The target is shikimate kinase from Wenzhouxiangella sediminis, and the binder is a 63-residue minibinder.

Target sequence: MPERVFLIGPMGSGKTTVGRQLARRLGMDFLDLDLELQARCGVEVAVIFEIEGESGFRQRESALLDELSRRDGLVLATGGGSVLSAENRRMLTERGLVVYLQTSVDQQLKRLERDKQRPLLQAPDRRQRLTELAEQRDPIYLSCADLVVRSSSISPPAMAANVARRIRQHIDGAQVS

Starting binder, the first reference: MVKFLEEDPENGYVVAVFPREGFDPRTDREFIELYKKYTGLGFELFFFFSDKYFVFKFRRKRR

Modelled complex:
């Protein structure tokens, strides 16, 4: 089993829910980068963005990612925009196994329908905005990924089982020298 | 036309993402140049694809 697993993908890809189940299956700990950042700063991510802007948020995100990505026995769910930083991409690709949970815009919309706190999700053109984000970010997620697993309507435990199987297959193939 | 390219060979990290539509690795000049460059430097090519993209990774053989 890998010592470190990093989950990447857009908001609504199931990184947190699938990640918790995956960590249980692998006998590993689970952390979510955004939730941990909020816990350490004492405020929500949206507040950090408001006060310090995106650059301030990315600096805090990178510092915390540098700390957490060195922990063995951890499944770490990253923020949807974590991969936009080249520094962050290097930490992920050098330090662990990167799993991209690839999700359609339709699935994102369904999973995020209940989230009233995100202004993007309240806009009447939210489908177009999510599509534009996906087009911009998909190549970047792919560039970091060791594994791509398509997220679908199946349950988080079933999705975690699929991811665990793909990780096992990847490690078995990589052990052939 | 390459969609995403990151070349950091000193750290053993080189990745190129190409659209699948209209792309042929045997004839695409950008890809052929990358392939020759990094295989000439002893990097090994790994690749996979998704619905829309080919993903090419060049890594040193010791990894």
């Amino acid at each position: 089993m890998p010592e470190r697993v990093f989950l990447i993908g857009p908001m609504g890809s199931g990184k947190t829910t699938v990640g918790r189940q995956l960590a249980r299956r692998l006998g590993m700990d689970f952390l979510d980068l955004d939730l941990e950042l909020q816990a350490r700063c004492g405020v929500e991510v949206a507040v950090i963005f408001e006060i310090e802007g995106e650059s301030g948020f990315r600096q805090r995100e990178s510092a915390l990612l540098d700390e957490l990505s060195r922990r063995d026995g951890l499944v770490l769910a990253t923020g949807g925009g974590s991969v936009l930083s080249a520094e962050n991409r290097r930490m992920l690709t050098e330090r662990g196994l990167v799993v991209y949970l690839q999700t359609s815009v339709d699935q994102q919309l369904k999973r995020l329908e209940r989230d009233k706190q995100r202004p993007l999700l309240q806009a009447p053109d939210r489908r177009q905005r999510l599509t534009e984000l996906a087009e911009q970010r998909d190549p970047i997620y792919l560039s970091c990924a060791d594994l791509v697993v398509r997220s679908s309507s199946i349950s988080p435990p079933a999705m975690a089982a699929n991811v665990a199987r793909r990780i096992r297959q990847h490690i078995d193939g990589a052990q052939v020298s | 036309m390459v969609k995403f390219l990151e070349e950091d060979p000193e750290n053993g990290y080189v990745v190129a993402v190409f659209p699948r539509e209209g792309f042929d690795p045997r004839t695409d000049r950008e890809f052929i140049e990358l392939y020759k460059k990094y295989t000439g430097l002893g990097f090994e090519l790994f690749f996979f694809f998704s619905d829309k993209y080919f993903v090419f990774k060049f890594r040193r053989k010791r990894r």

Every structure here is a computed model, and every change in binding is a shift in how favorably a structure prediction model rates the interface, not a laboratory measurement.

## Design 1: K3F + Y53R

Binder residues Lys3, on strand 1, and Tyr53, on strand 4, both pack against the target's Pro139; Tyr53 also covers Leu142. K3F puts an aromatic ring in place of a charged chain, and Y53R does the reverse. The design ranks worse than the reference, which stays in place. Neither new side chain is placed reliably, so its contacts cannot be read. A likely factor is that arginine brings a charge to a spot where Tyr53 met largely nonpolar side chains.

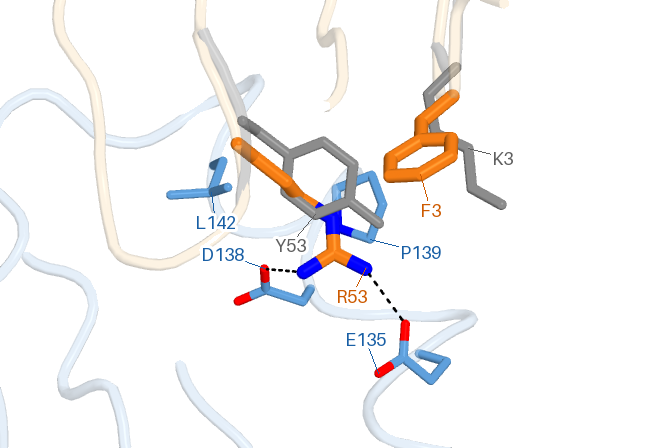
K3F + Y53R near target residues Glu135, Asp138, Pro139 and Leu142, with old side chains in gray, new ones in orange and the target's residues in blue. Throughout, dashed lines are the polar contacts of just the one model drawn; some don't hold up in repeat predictions, and the text doesn't count them.

## Design 2: E6T + Y53W

Glu6, on strand 1 of the binder, forms salt bridges with the target's Arg89 and Arg90. E6T swaps it for a small neutral residue, while Y53W trades one aromatic side chain for a bulkier one over Pro139 and Leu142. The predicted loss is large, and the reference is unchanged. The model settles on no dependable position for either replacement. Threonine has no charge to offer two arginines, which may explain part of the drop; the share due to tryptophan is unknown.

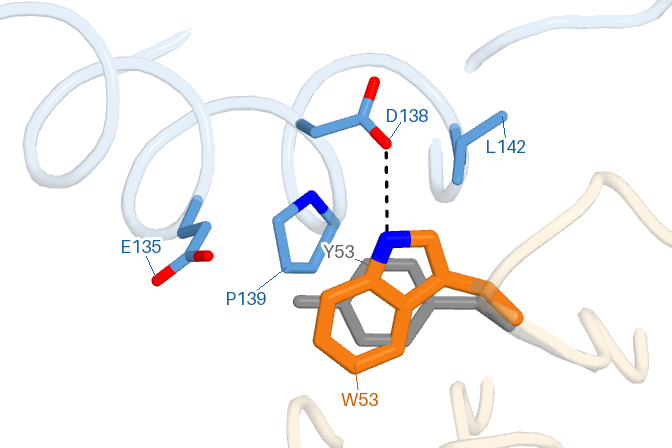
Y53W near target residues Glu135, Asp138, Pro139 and Leu142.

## Design 3: Y53L + K57V + R59H

All three positions lie on strand 4 of the binder. Tyr53 packs on Pro139 and Leu142, Lys57 hydrogen-bonds to the backbone of the target's Ala145, and Arg59 forms a salt bridge with Asp146. The replacements are leucine, valine and histidine. Together they rank far worse, so the reference is kept. The new contacts are not resolved. Valine cannot make a side-chain hydrogen bond as lysine does, a plausible contributor, but three edits at once leave the blame unassigned.

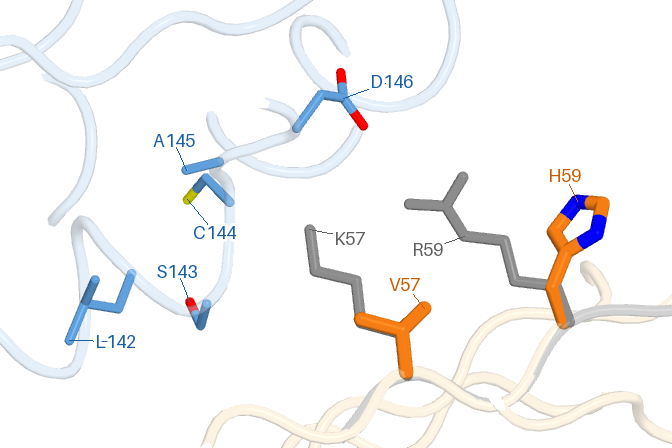
K57V + R59H, laid onto the earlier design's pose, near target residues Leu142, Ser143, Cys144, Ala145 and Asp146.

## Design 4: K3Y + R59E

Here Lys3, which rests on Pro139, becomes tyrosine, and Arg59, the salt-bridge partner of Asp146, becomes glutamate. Against the reference this design falls far behind in the predicted ranking and is not carried forward. No trustworthy placement emerges for either side chain. The simplest inference concerns charge: glutamate at position 59 would set a negative group against the negative Asp146, where arginine offered attraction.

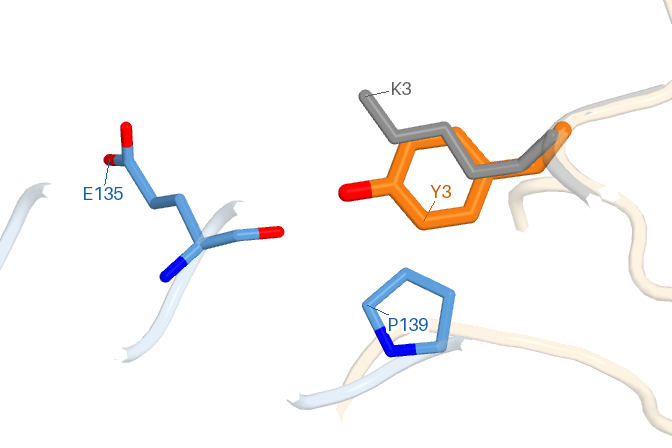
K3Y, laid onto the earlier design's pose, near target residues Glu135 and Pro139.

## Design 5: K3S + Y13R

K3S shortens the side chain over Pro139. Y13R, on strand 2, replaces a tyrosine that packs on the target's Arg90 and Thr93 with a positively charged residue. The design ranks better and becomes the new reference. Ser3 still touches Pro139, and Phe4 now reaches it too. Arg13 packs on Arg89 and hydrogen-bonds to Ser143, although its charge sits close to that of Arg89; Glu6 keeps its salt bridge with Arg89 but loses the one with Arg90. Perhaps the new hydrogen bond offsets the like charges, though the gain belongs to the pair.

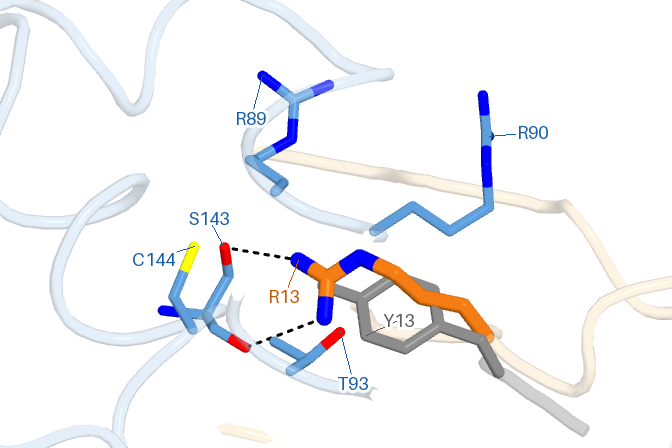
Y13R near target residues Arg89, Arg90, Thr93, Ser143 and Cys144.

## Design 6: N11T + V55L

Asn11, in a binder loop, packs on Arg90, and Val55, on strand 4, packs on Leu142. N11T gives a smaller polar residue; V55L gives a larger nonpolar one. A large predicted loss follows, and the reference holds. Thr11 still packs on Arg90, whereas Leu55 only grazes Leu142 and Ser143. The longer leucine may fit less well than valine, although the pairing prevents a firm verdict.

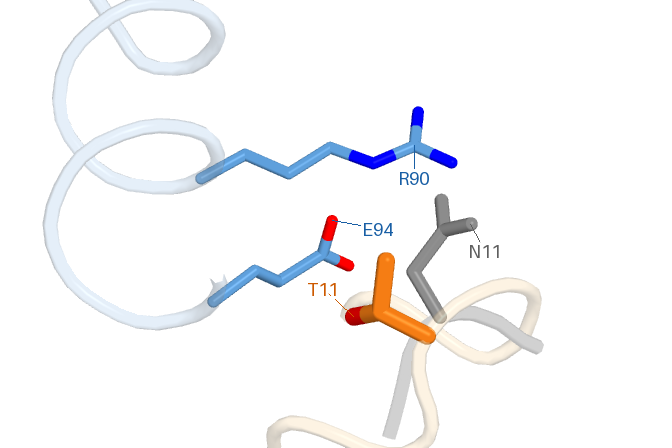
N11T near target residues Arg90 and Glu94.

## Design 7: D8E + N11R + F48M

In the current reference, Asp8 on strand 1 has no lasting contact with the target, Asn11 packs on Arg90, and Phe48 on strand 3 packs on Val148. They become glutamate, arginine and methionine. This combination earns a predicted gain and is the reference from here on. Glu8 packs on Arg90 and forms a salt bridge with it. Arg11 pairs with Glu94 while lying near the like-charged Arg90, and Met48 keeps the contact with Val148. The two new salt bridges offer a reasonable explanation, but the edits were not separated.

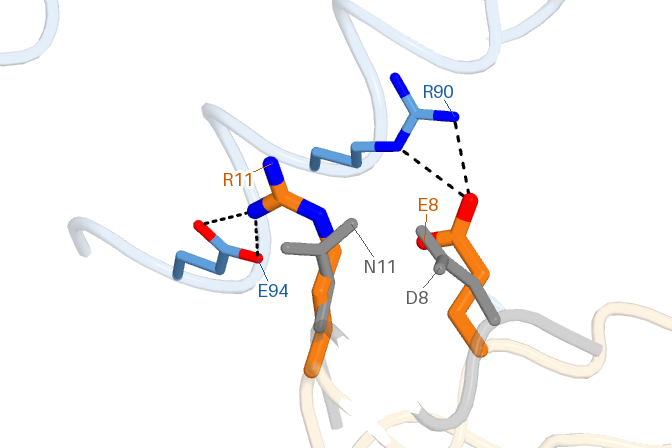
D8E + N11R near target residues Arg90 and Glu94.

## Design 8: E6H + Y53F

Glu6 holds a salt bridge with Arg89, and Tyr53 now packs on Asp138 as well as Pro139 and Leu142. E6H removes the acid; Y53F removes only the tyrosine's hydroxyl. The result ranks far worse, leaving the reference as it was. Neither new residue can be located with any assurance. Histidine cannot supply the negative charge that Arg89 had as its partner, which is one probable cause; the effect of the missing hydroxyl cannot be isolated.

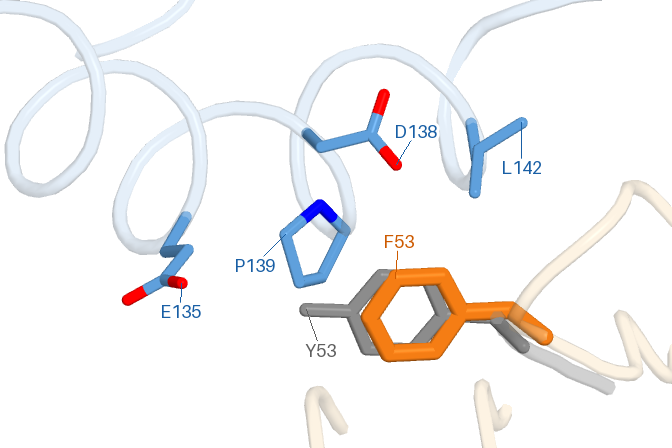
Y53F near target residues Glu135, Asp138, Pro139 and Leu142.

## Design 9: F4Y + E8N

Phe4, on strand 1, packs against Arg89, Pro139, Ile140 and Ser143, while Glu8 forms a salt bridge with Arg90. F4Y adds a hydroxyl to the ring, and E8N replaces the acid with a neutral amide. The model predicts a severe loss, so neither edit is kept. Tyr4 gains a hydrogen bond to Arg89 and still packs on Ile140 and Ser143, but no longer on Pro139. Asn8 has no stable contact, and the lost charge pairing with Arg90 is a likely part of the cost.

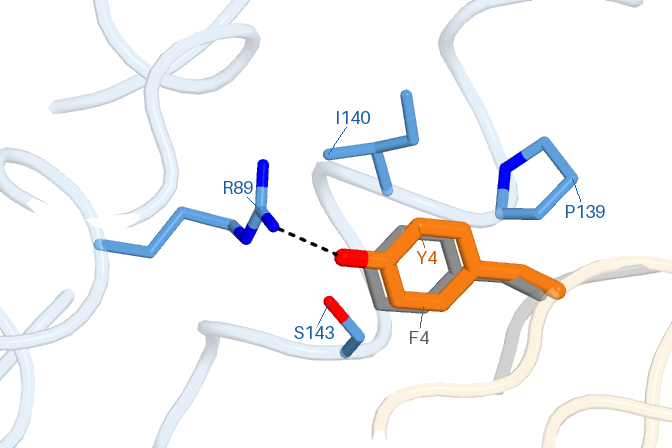
F4Y near target residues Arg89, Pro139, Ile140 and Ser143.

## Design 10: M48W + Y53I

Met48 packs on Val148, and Tyr53 on Asp138, Pro139 and Leu142. M48W introduces a large aromatic system, whereas Y53I takes an aromatic ring away. Set beside the reference, the pair ranks far worse and is dropped. The contacts of both new side chains remain uncertain. Isoleucine lacks both the ring and the hydroxyl of tyrosine, so it may suit the mixed surface around Asp138 and Pro139 less well.

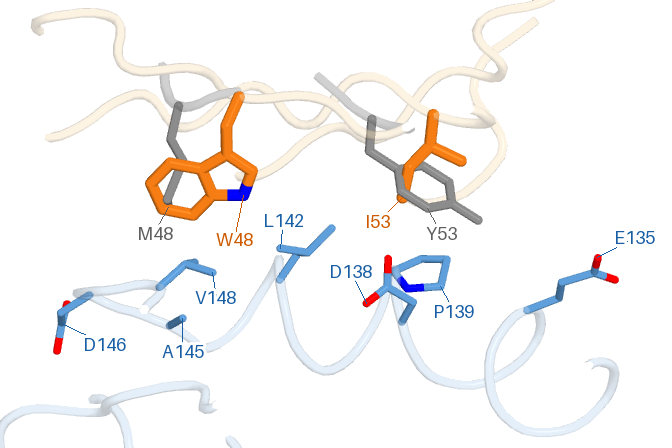
M48W + Y53I near target residues Glu135, Asp138, Pro139, Leu142, Ala145, Asp146 and Val148.

## Design 11: M48Y + D51W

Met48 is again the residue on Val148; Asp51, in a loop, forms a salt bridge with the target's Arg150. Tyrosine and tryptophan take their places. The predicted ranking is essentially level, and the reference is retained. Tyr48 makes only slight contact with Leu142, Ala145 and Val148, and Trp51 has no lasting contact at all. The contacts do not explain why losing a salt bridge costs so little here.

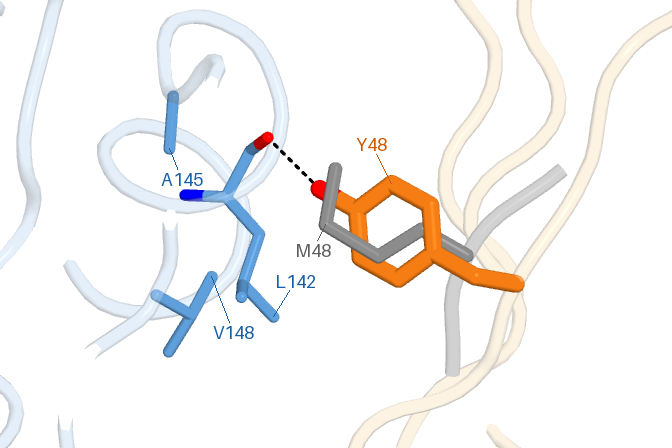
M48Y near target residues Leu142, Ala145 and Val148.

## Design 12: R11D + Y53F

R11D reverses the charge of a loop residue that packs on Arg90 and forms a salt bridge with Glu94. Y53F again takes the hydroxyl from the ring over Asp138, Pro139 and Leu142. The design ranks far worse, and the reference does not change. Its new contacts cannot be read from the model. Aspartate would face Glu94 with a like charge, a probable penalty, though Phe53 may contribute too.

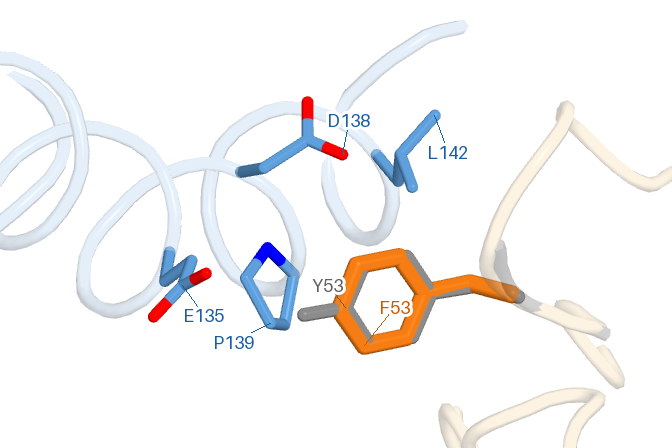
Y53F near target residues Glu135, Asp138, Pro139 and Leu142.

## Design 13: F4W + E6D + K57L

Phe4 packs on Arg89, Pro139, Ile140 and Ser143; Glu6 pairs with Arg89; Lys57 hydrogen-bonds to the backbone of Ala145. F4W enlarges the ring, E6D shortens the acid, and K57L gives up the amine. Another large predicted loss results, and none of the three is adopted. The model does not place them dependably. Leucine's inability to replace lysine's hydrogen bond is one plausible cause among several.

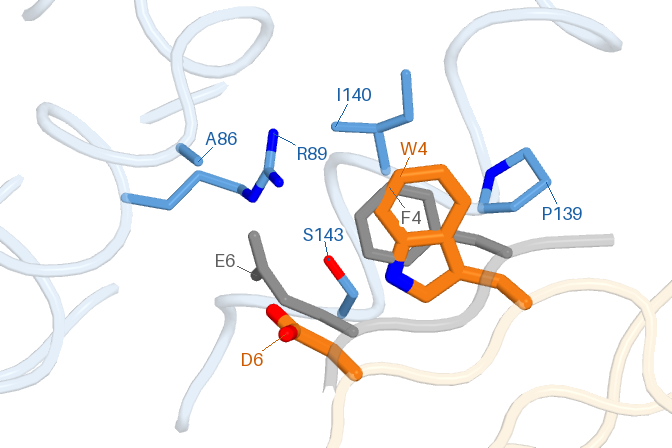
F4W + E6D near target residues Ala86, Arg89, Pro139, Ile140 and Ser143.

## Design 14: S3E + F4L + E6A

Three strand 1 residues change together. Ser3, on Pro139, becomes glutamate; Phe4, on Arg89, Pro139, Ile140 and Ser143, becomes leucine; Glu6, paired with Arg89, becomes alanine. The design drops far below the reference, which remains. No reliable contacts can be assigned to the replacements. Alanine cannot form the salt bridge with Arg89, which probably matters, but the losses at the three sites cannot be told apart.

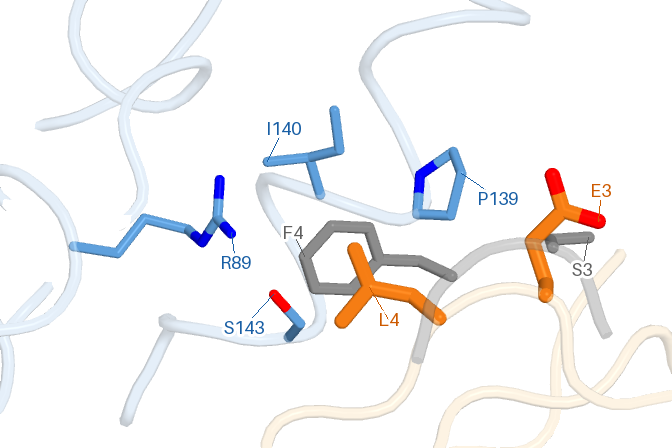
S3E + F4L near target residues Arg89, Pro139, Ile140 and Ser143.

## Design 15: R13Y + E21F + K57Y

R13Y restores the starting residue on strand 2, where Arg13 hydrogen-bonds to both the side chain and the backbone of Ser143 despite lying near Arg89. Glu21 is a loop residue without steady target contact, and Lys57 bonds to the backbone of Ala145. They become tyrosine, phenylalanine and tyrosine. The ranking is far worse, so the reference stands. None of the new positions is dependable. Giving up the hydrogen bonds of Arg13 and Lys57 may account for it, without showing which matters more.

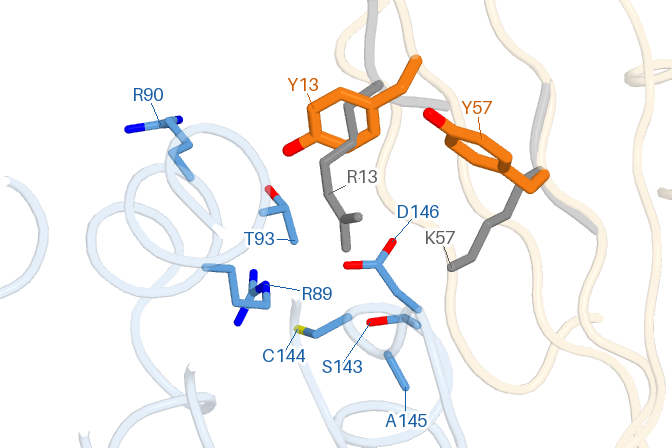
R13Y + K57Y, laid onto the earlier design's pose, near target residues Arg89, Arg90, Thr93, Ser143, Cys144, Ala145 and Asp146.

## Design 16: F47L + S50E

Phe47, on strand 3, has no lasting contact with the target, and Ser50, in a loop, packs on Leu142. F47L exchanges one nonpolar residue for another; S50E introduces a longer, charged one. The pair ranks better and becomes the new reference. Leu47 still makes no steady contact. Glu50 keeps Leu142 and adds a hydrogen bond to Gln102, though its charge lies near that of Asp138, and Met48 now packs on Leu142 too. The longer reach of glutamate is a likely benefit, but the share due to Leu47 is unknown.

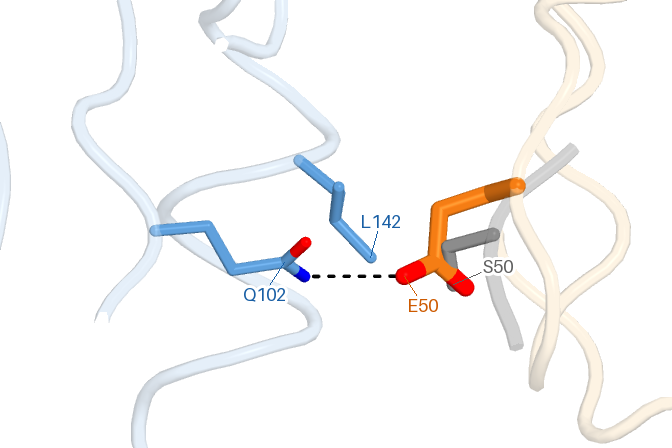
S50E near target residues Gln102 and Leu142.

## Design 17: E8Q + R11I

Glu8 and Arg11 hold salt bridges with Arg90 and Glu94, respectively. E8Q and R11I make both positions neutral. The design ranks worse than the reference and is set aside. Gln8 makes only faint contact with Ala86, while Ile11 still packs on Arg90. Met48 loses its contacts with Leu142 and Val148, and Glu50 its hydrogen bond to Gln102. Losing two salt bridges at once fits the predicted decline.

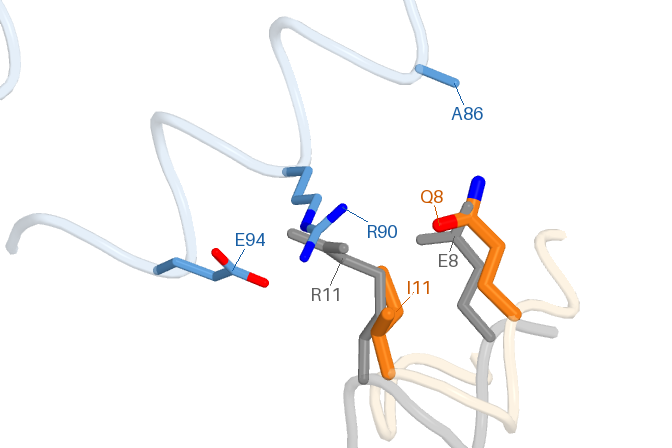
E8Q + R11I near target residues Ala86, Arg90 and Glu94.

## Design 18: E6D + E7R

E6D shortens the acid that pairs with Arg89, and E7R reverses the charge of a strand 1 residue with no steady target contact. The design comes out about even with the reference, which is kept. Asp6 preserves the salt bridge, and Arg7 still makes no steady contact. Arg13 gains packing on Thr93, but loses both its hydrogen bond to Ser143 and its closeness to Arg89, while Met48 loses Leu142. An acid of either length seems able to serve Arg89.

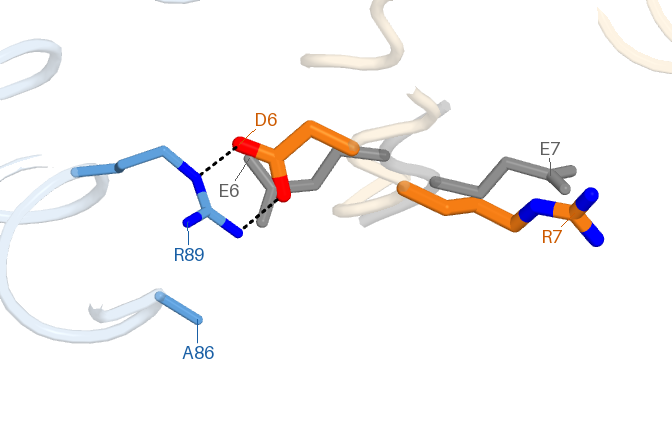
E6D + E7R near target residues Ala86 and Arg89.

## Design 19: E6D + F49E

E6D appears again, now with F49E, which places a charge on a loop residue that has no steady target contact. There is no clear predicted change, and the reference is not replaced. Asp6 again pairs with Arg89, and Glu49 stays free of the target. Arg13 shifts as it did in design 18, while Glu50 trades its hydrogen bond with Gln102 for packing on Val148. The retained acid at position 6 may explain the steadiness.

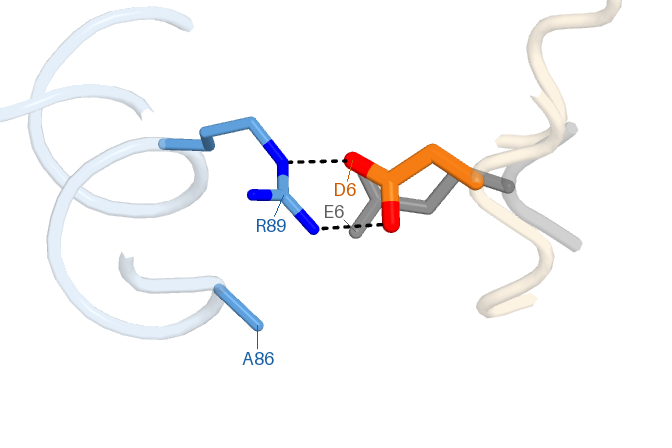
E6D near target residues Ala86 and Arg89.

## The best design

The overall best is design 16, which carries K3S, Y13R, D8E, N11R, F47L, F48M and S50E relative to the start. It is predicted to rank far better than the starting binder.

Final binder sequence: MVSFLEEEPERGRVVAVFPREGFDPRTDREFIELYKKYTGLGFELFLMFEDKYFVFKFRRKRR

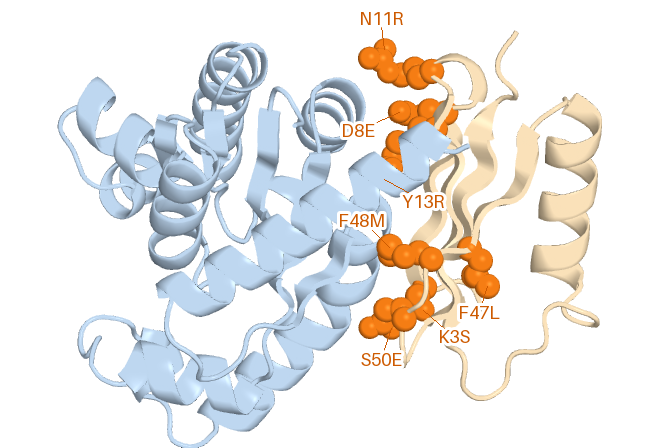
The whole final complex, with the target in pale blue, the binder in pale orange and the side chains that differ from the start as orange spheres.

## What this target wants from a binder

The predictions favor opposite charges along the target's helix that carries Arg89, Arg90 and Glu94. Position 6 of the binder wants an acid: aspartate holds the ranking level in two designs, while threonine, histidine and alanine appear only in much poorer ones. Glutamate suits position 8 opposite Arg90, and arginine suits position 11 beside Glu94. Neutral residues at 8, and neutral or acidic ones at 11, occur in designs that lose ground, always with another edit.

Around Pro139, Ile140, Leu142 and Ser143, aromatic residues at positions 4 and 53 serve best. Phenylalanine at 4 and tyrosine at 53 outrank every alternative tried, though never in isolation. A small serine at position 3 is sufficient. Valine at 55 looks preferable to leucine, with the same caution, and Val15 and Val17, which also line this patch, were never varied.

Polar side chains matter at the edges. Lysine at 57 reaches the backbone of Ala145, and each design that replaces it ranks far worse. Arginine at 13 and glutamate at 50 arrive with predicted gains, even though each lies near a like charge. Position 48 accepts methionine, and perhaps tyrosine. The salt bridge from Asp51 to Arg150 may be dispensable, since a design without it holds level. Arg59 pairs with Asp146 at the start but has no listed contact in the final model, so its value is uncertain.

What to avoid, on these predictions, is removing the charge partners of the arginines, setting an acid against Glu94 or Asp146, or disturbing Phe4, Tyr53 and Lys57. Positions 7 and 49, which make no steady contact with the target, appear more tolerant.